Side-chain changes in a minibinder against a Dyadobacter McjB domain protein

A tryptophan near the end of the target's chain stood out in a binding site built from strands, helices and loops. The target was the microcin J25-processing protein McjB C-terminal domain-containing protein from Dyadobacter, and the binder was a helical minibinder of 76 residues. All structures and outcomes described here came from computation, and none from experiment.

Target sequence: MSKIGKLIRRWRNLSGPEKWIFLRATWCLLWIKAGLVLLPFPTFRKWYHRLSSPSRLQEPDPGLTQRTVWAVDTAANLLPLELLCLPRALATKYLLRNFPALTLEIGIEINPAKQFEAHAWVEQNGNIIIGRWPETVSYKRLWVWE

Starting binder sequence: SMSPDETDAVLARIKLRIQEVVFKLMEEGGPELDRRLYDLMEEYVRVYEDAGGRVKSQKLREPYVNAKRILDRGRQ

Co-folded model of the target and the binder:
Amino acid sequence: MSKIGKLIRRWRNLSGPEKWIFLRATWCLLWIKAGLVLLPFPTFRKWYHRLSSPSRLQEPDPGLTQRTVWAVDTAANLLPLELLCLPRALATKYLLRNFPALTLEIGIEINPAKQFEAHAWVEQNGNIIIGRWPETVSYKRLWVWE
Amino acid sequence: SMSPDETDAVLARIKLRIQEVVFKLMEEGGPELDRRLYDLMEEYVRVYEDAGGRVKSQKLREPYVNAKRILDRGRQ
Repeated sequence: MSKIGKLIRRWRNLSGPEKWIFLRATWCLLWIKAGLVLLPFPTFRKWYHRLSSPSRLQEPDPGLTQRTVWAVDTAANLLPLELLCLPRALATKYLLRNFPALTLEIGIEINPAKQFEAHAWVEQNGNIIIGRWPETVSYKRLWVWE
Repeated sequence: SMSPDETDAVLARIKLRIQEVVFKLMEEGGPELDRRLYDLMEEYVRVYEDAGGRVKSQKLREPYVNAKRILDRGRQ
């Protein structure tokens, strides 16, 4: 079955709220990627911070968190754009901005060849919800995204 | 010697440049980006230490501690 055929069937099987989450994730990835590519970095950081500020804190909903992460990863895999760890982390942080104790983490490490490797992920109460990496790499937090 | 306000401003600017390079590293690495990141982290550490750690914003301490740890590991 083609990739598109699988998606159409999966779309038909999503509930209304799940369809809405997927559409929001898709749009979020698009504007974040466009901002990262088209805006000067300081401008993008200012606008992202403004847009991602919580409007009203809500009780964590693990089911909604799981569905949001699924939607971000699924949409990022389907879009004809390179959407690696950073756009996915930014989108997840934005979409879940009203949940408390969410942090977007930026980490780097030097490998034995003295090359830097960098990664971004999101934690909720210290638990990684998106952007988990293989155990062969040990990223050290450089700072929390603000 | 710089005042604490001037130190904070310089460190914040370097931090922003580090953040930009780190974001580019997430997309595509290479020796030019590695050298640039190394130089920026060294500059951050140097400016912070030259000021004796006297910064007004507490947010500038974590990047110093982490940059110094990473640079020390890179010298091994």

Each round mutated the best design so far and was compared with it.

1. I18E, M26R and I70Q together probably caused a large loss in predicted affinity. Binder I18 had rested on target W143, binder I70 on target I108 and I110, and binder M26 among target C85, L86, I106, A118, H119 and A120. The variant could not be placed reliably on the target. Charged or polar groups presumably suited these largely nonpolar surfaces poorly, although no single mutation could be blamed. The starting design was kept.

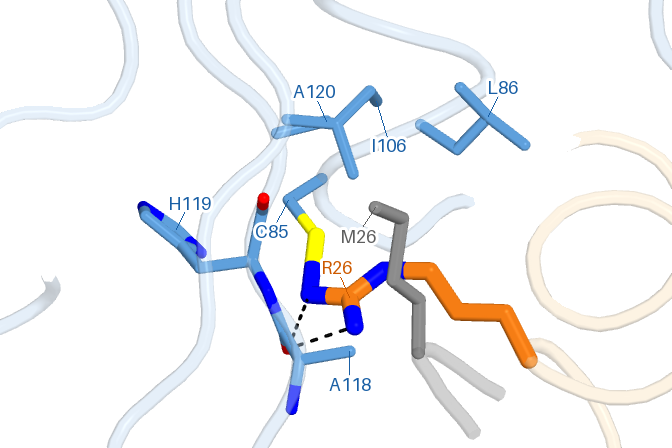
Binder M26R, with the old side chain in gray, the new one in orange, and target C85, L86, I106, A118, H119 and A120 in blue. These views use one predicted model apiece and draw its polar contacts as dashes; the description keeps to bonds found in a majority of the models.

2. R73E rendered the binder neither more nor less potent in predicted binding. This helix 3 position exchanged a salt bridge to target E109 for one to target K140. With a partner of either charge within reach, the reversal seemed an even trade, and it was not kept.

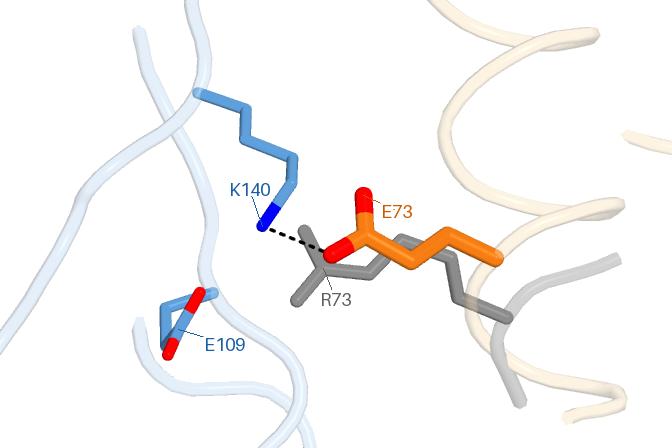
Binder R73E with target E109 and K140.

3. L37E amounted to a large predicted setback. The leucine, on helix 2, had lain against target F116, and with glutamate there no dependable binding arrangement emerged. The likely reason was the cost of stripping water from a carboxylate beside an aromatic ring that offered no compensating charge.

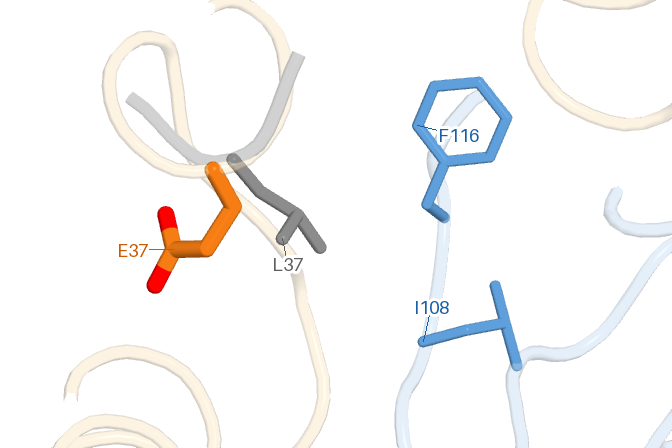
Binder L37E with target I108 and F116.

4. In the model, K59F appeared to leave the binder no better or worse at binding. The helix 3 lysine had only grazed target E146, whereas phenylalanine packed against it. An acidic residue at the chain's end probably offered a hydrophobic ring little reward, and the starting design remained in place.

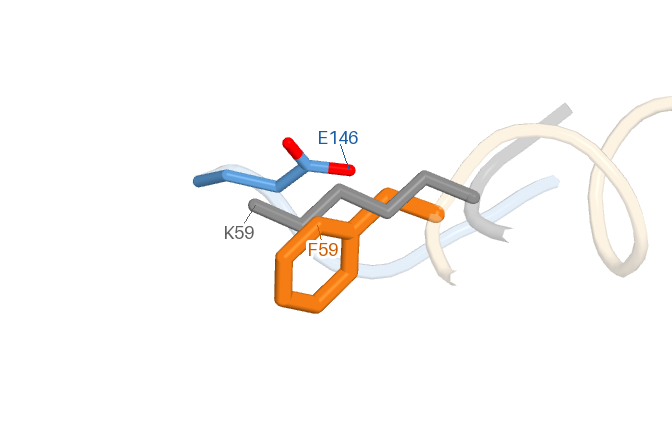
Binder K59F with target E146.

5. With V22A and G74E, the predicted interaction benefited. On helix 1, alanine gave up the valine's packing on target I108 and only brushed that region. On helix 3, glutamate kept the backbone hydrogen bond to target K114 and added contact with target I110. Elsewhere, binder F23 reached target L36 and binder L25 reached target F116, while binder Q19 lost its hydrogen bond to target R45. This round alone could not separate the two mutations, and both were carried forward.

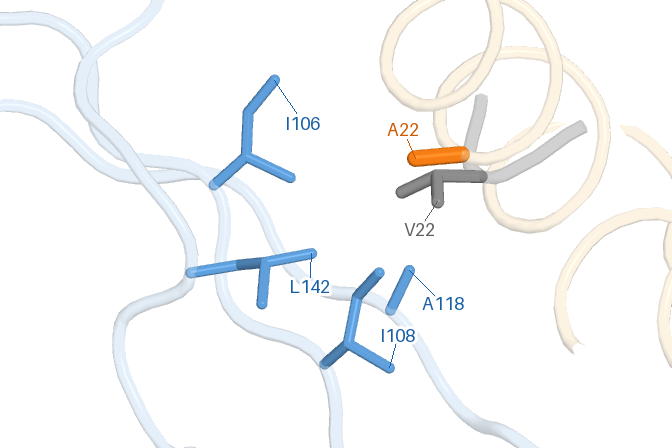
Binder V22A with target I106, I108, A118 and L142.

6. With E27A and R73E, the binder was predicted to hold the target less firmly. Binder E27, on helix 1, had formed a salt bridge with target K33 and touched target P87, but alanine made no lasting contact. Position 73 again switched from target E109 to K140. Because that switch had been neutral alone, losing E27 was the likelier cause. The pair was discarded.

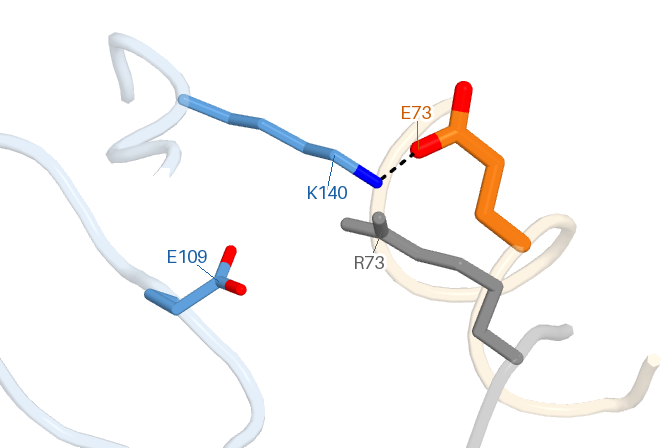
Binder R73E beside target E109 and K140.

7. D34R, R73E and E74Y probably brought a gain in computed affinity. On helix 2, arginine preserved the aspartate's contact with target F116, including the hydrogen bond to its backbone, and also reached target Q115. Binder position 73 lost its bridge to target E109 and lay against target I110. Tyrosine 74 kept the glutamate's contacts and added packing on target K114 and F116. Fuller coverage around F116 was a plausible explanation, though the credit could not be divided. All three mutations entered the best design so far.

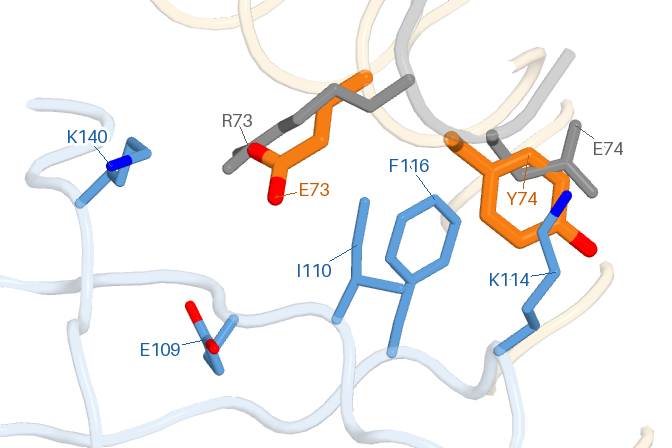
Binder E74Y and R73E with target E109, I110, K114, F116 and K140.

8. M26Y, E62F and N66M rendered the binder far less potent in predicted binding. Tyrosine 26 touched the same target residues as methionine had, but neighboring binder E27 lost contact with target L86 and P87, perhaps because the rigid ring fitted less well. On helix 3, F62 and M66 both lay on target R141 and L142, at the cost of a salt bridge to R141 and hydrogen bonds to the backbone of both. Nonpolar contact may have been a poor substitute for those bonds. The causes remained entangled, and none of the three was kept.

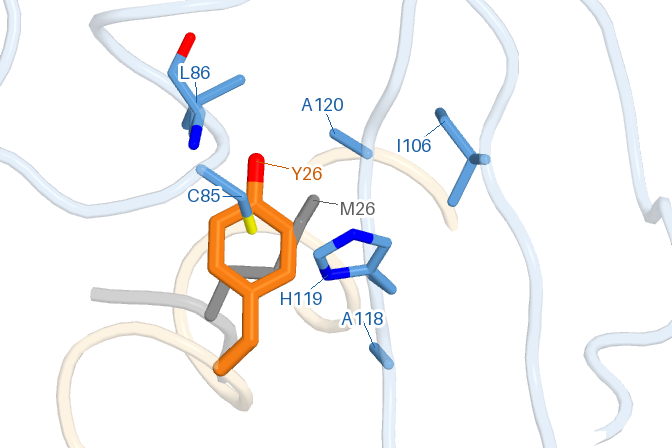
Binder M26Y with target C85, L86, I106, A118, H119 and A120.

9. M41F with E73D amounted to a neutral change in the prediction. On helix 2, the methionine had only skimmed target F116 and L142, while phenylalanine packed on both and on target I108. Aspartate 73 exchanged contact with target I110 for a salt bridge to target K140. The contacts did not explain why the extra packing brought no gain, and the pair was set aside.

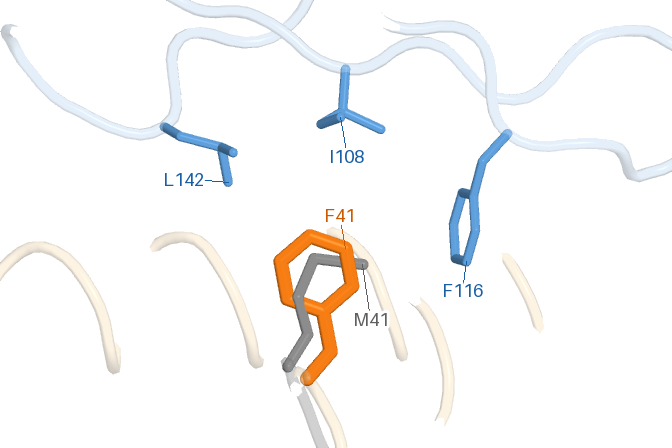
Binder M41F with target I108, F116 and L142.

10. As modelled, K15R and L16D left binding no better or worse. On helix 1, aspartate 16 turned the leucine's contact with target R45 into a salt bridge. Arginine 15, however, gave up the lysine's contact with target W143 and brought its own positive charge near R45. Attraction and repulsion may have cancelled, and neither mutation was retained.

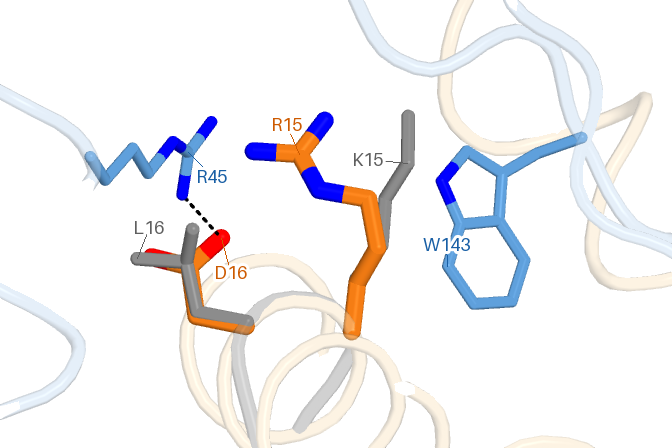
Binder L16D and K15R with target R45 and W143.

11. The predicted interaction between the target and the A22V variant was essentially unaffected. The restored valine packed on target I106, which alanine had scarcely reached. Either small nonpolar residue therefore seemed acceptable, hinting that the gain in round 5 owed more to position 74, although the surrounding sequence had since changed. Alanine stayed.

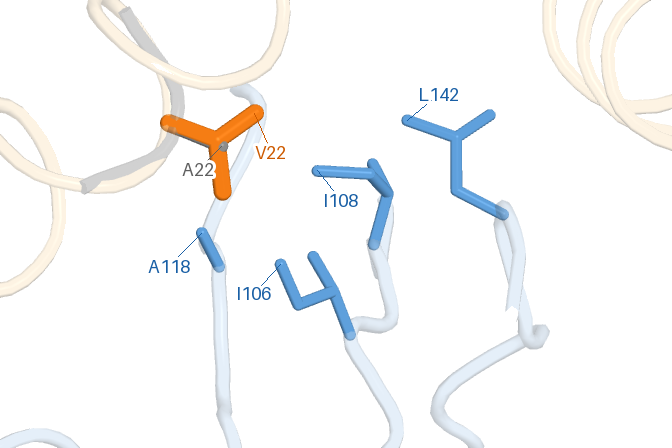
Binder A22V with target I106, I108, A118 and L142.

12. With K15D, the binder was expected to hold the target about as firmly. The long lysine had lain against target W143, and the short aspartate hardly met it. Meanwhile, binder Q19 gained a hydrogen bond to target R45, and binder R34 a salt bridge to target E117. The lysine's contact was apparently minor or readily offset. The best design so far was unchanged.

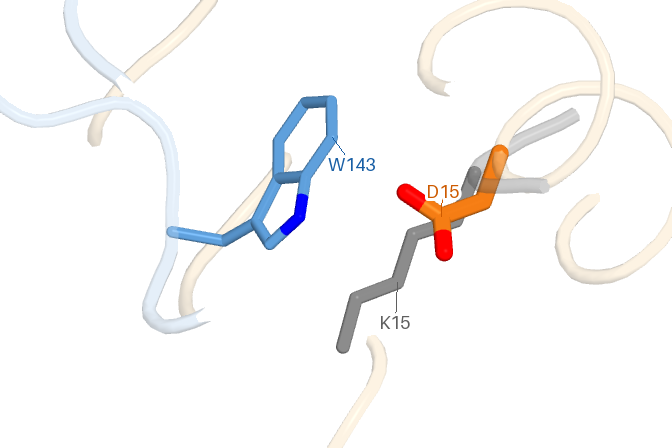
Binder K15D with target W143.

13. F23V probably made no real difference to predicted affinity. The helix 1 phenylalanine had spanned target L36, F41, F44, L86, I106 and W145, whereas valine reached only F41 and L86. New contacts from binder L25 to target F116 and from binder M26 to target I106 may have compensated, but the tolerance was not fully explained. Phenylalanine was retained.

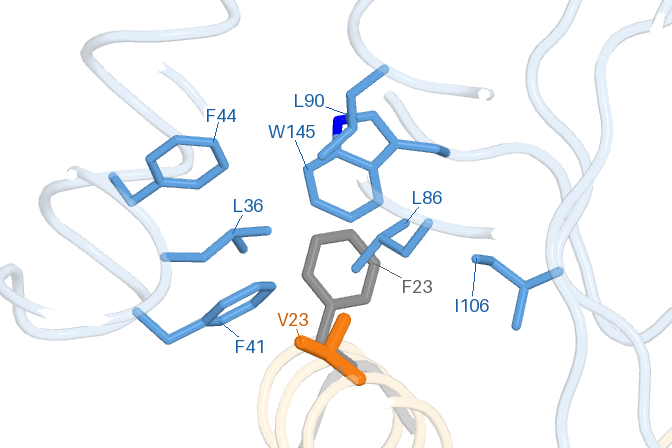
Binder F23V with target L36, F41, F44, L86, L90, I106 and W145.

14. Q19W and F23E rendered the binder less potent in modelled binding. On helix 1, tryptophan 19 kept the glutamine's packing partners and added target R45, but lost the hydrogen bond to target W145. Glutamate 23 touched only target F41 and L86, just as the tolerated valine had. This suggested that charge in a hydrophobic patch mattered more than reduced contact, though the tryptophan could also have contributed. Both were dropped.

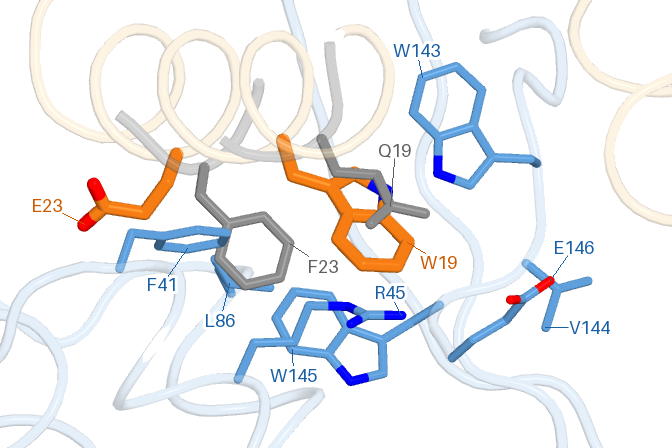
Binder Q19W and F23E with target F41, R45, L86, W143 and W145.

15. P63M amounted to a predicted improvement. The helix 3 proline had touched target W143 alone, while methionine reached target L142 as well. Packing around W143 shifted, with binder A22 and F23 replacing K15 and I18. The longer, flexible side chain probably fitted this hydrophobic strand better, and removing a proline may also have favored the helix. The mutation was carried forward.

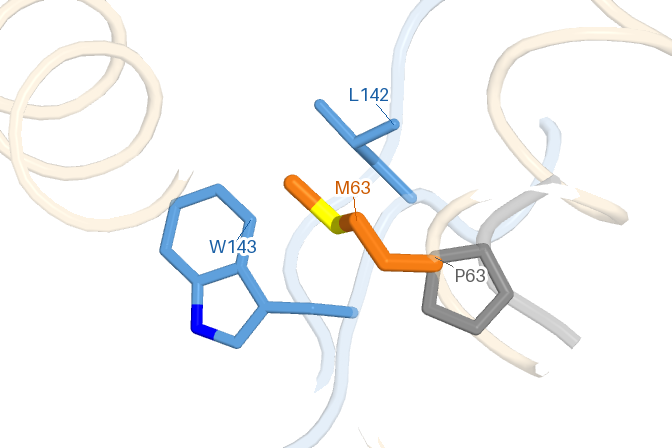
Binder P63M with target L142 and W143.

16. In the model, Q19F and E73F appeared to leave the binder far worse at binding. Phenylalanine 19 met target F41 and W143 as glutamine had, but nearby binder F23 lost target L36 and F44, possibly through crowding. Phenylalanine 73 stayed on target I110 and forfeited the salt bridge to target K140. Either replacement of a polar group could have been responsible, and neither was kept.

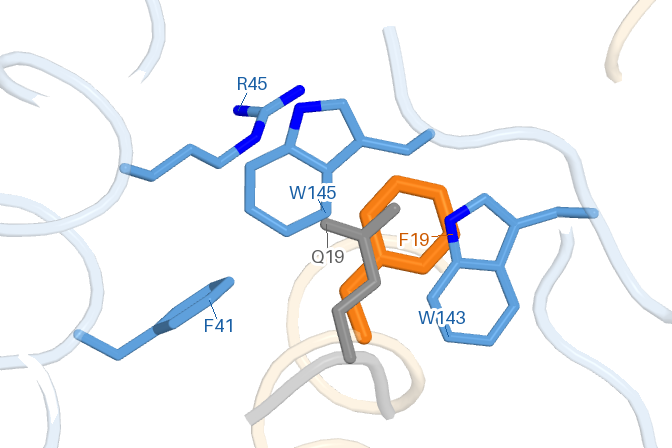
Binder Q19F with target F41, R45, W143 and W145.

The best design overall came from round 15. It carried V22A, D34R, P63M, R73E and G74Y relative to the start, ranked far above it, and had a confidently predicted interface.

Final binder sequence: SMSPDETDAVLARIKLRIQEVAFKLMEEGGPELRRRLYDLMEEYVRVYEDAGGRVKSQKLREMYVNAKRILDEYRQ

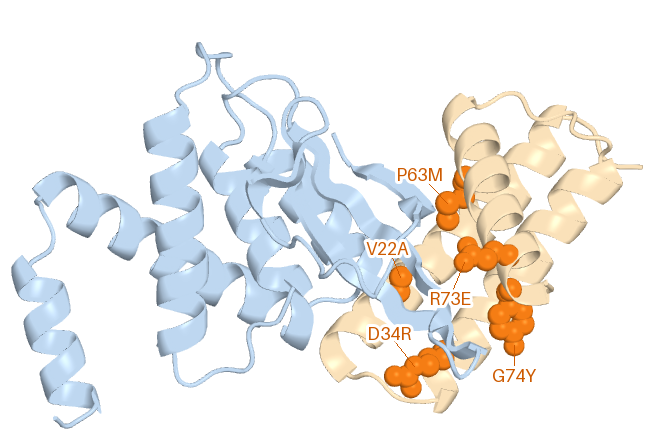
The final complex, with the target in pale blue, the binder in pale orange, and side chains that differ from the start as orange spheres.

The predictions favored a binder that covered the target's hydrophobic strands with nonpolar side chains. The clearest cases were binder L37 against target F116 and binder M63 against target L142 and W143. Combined mutations also supported methionine at binder position 26, between target L86 and A118, isoleucine at 70 beside target I108, and tyrosine at 74 with arginine at 34 around target F116. Binder position 23 accepted phenylalanine or valine, and position 22 alanine or valine.

Around this core, the predictions favored keeping polar side chains: binder E27 opposite target K33, binder N66 on the backbone of target L142, glutamine at binder position 19, and a charge of either sign at 73. They argued most directly against a carboxylate at binder position 37. Less certainly, they argued against charged or polar replacements at 18, 23, 26 and 70, a bulky ring at 26, and trading the polar groups at 19, 62, 66 and 73 for hydrophobic bulk.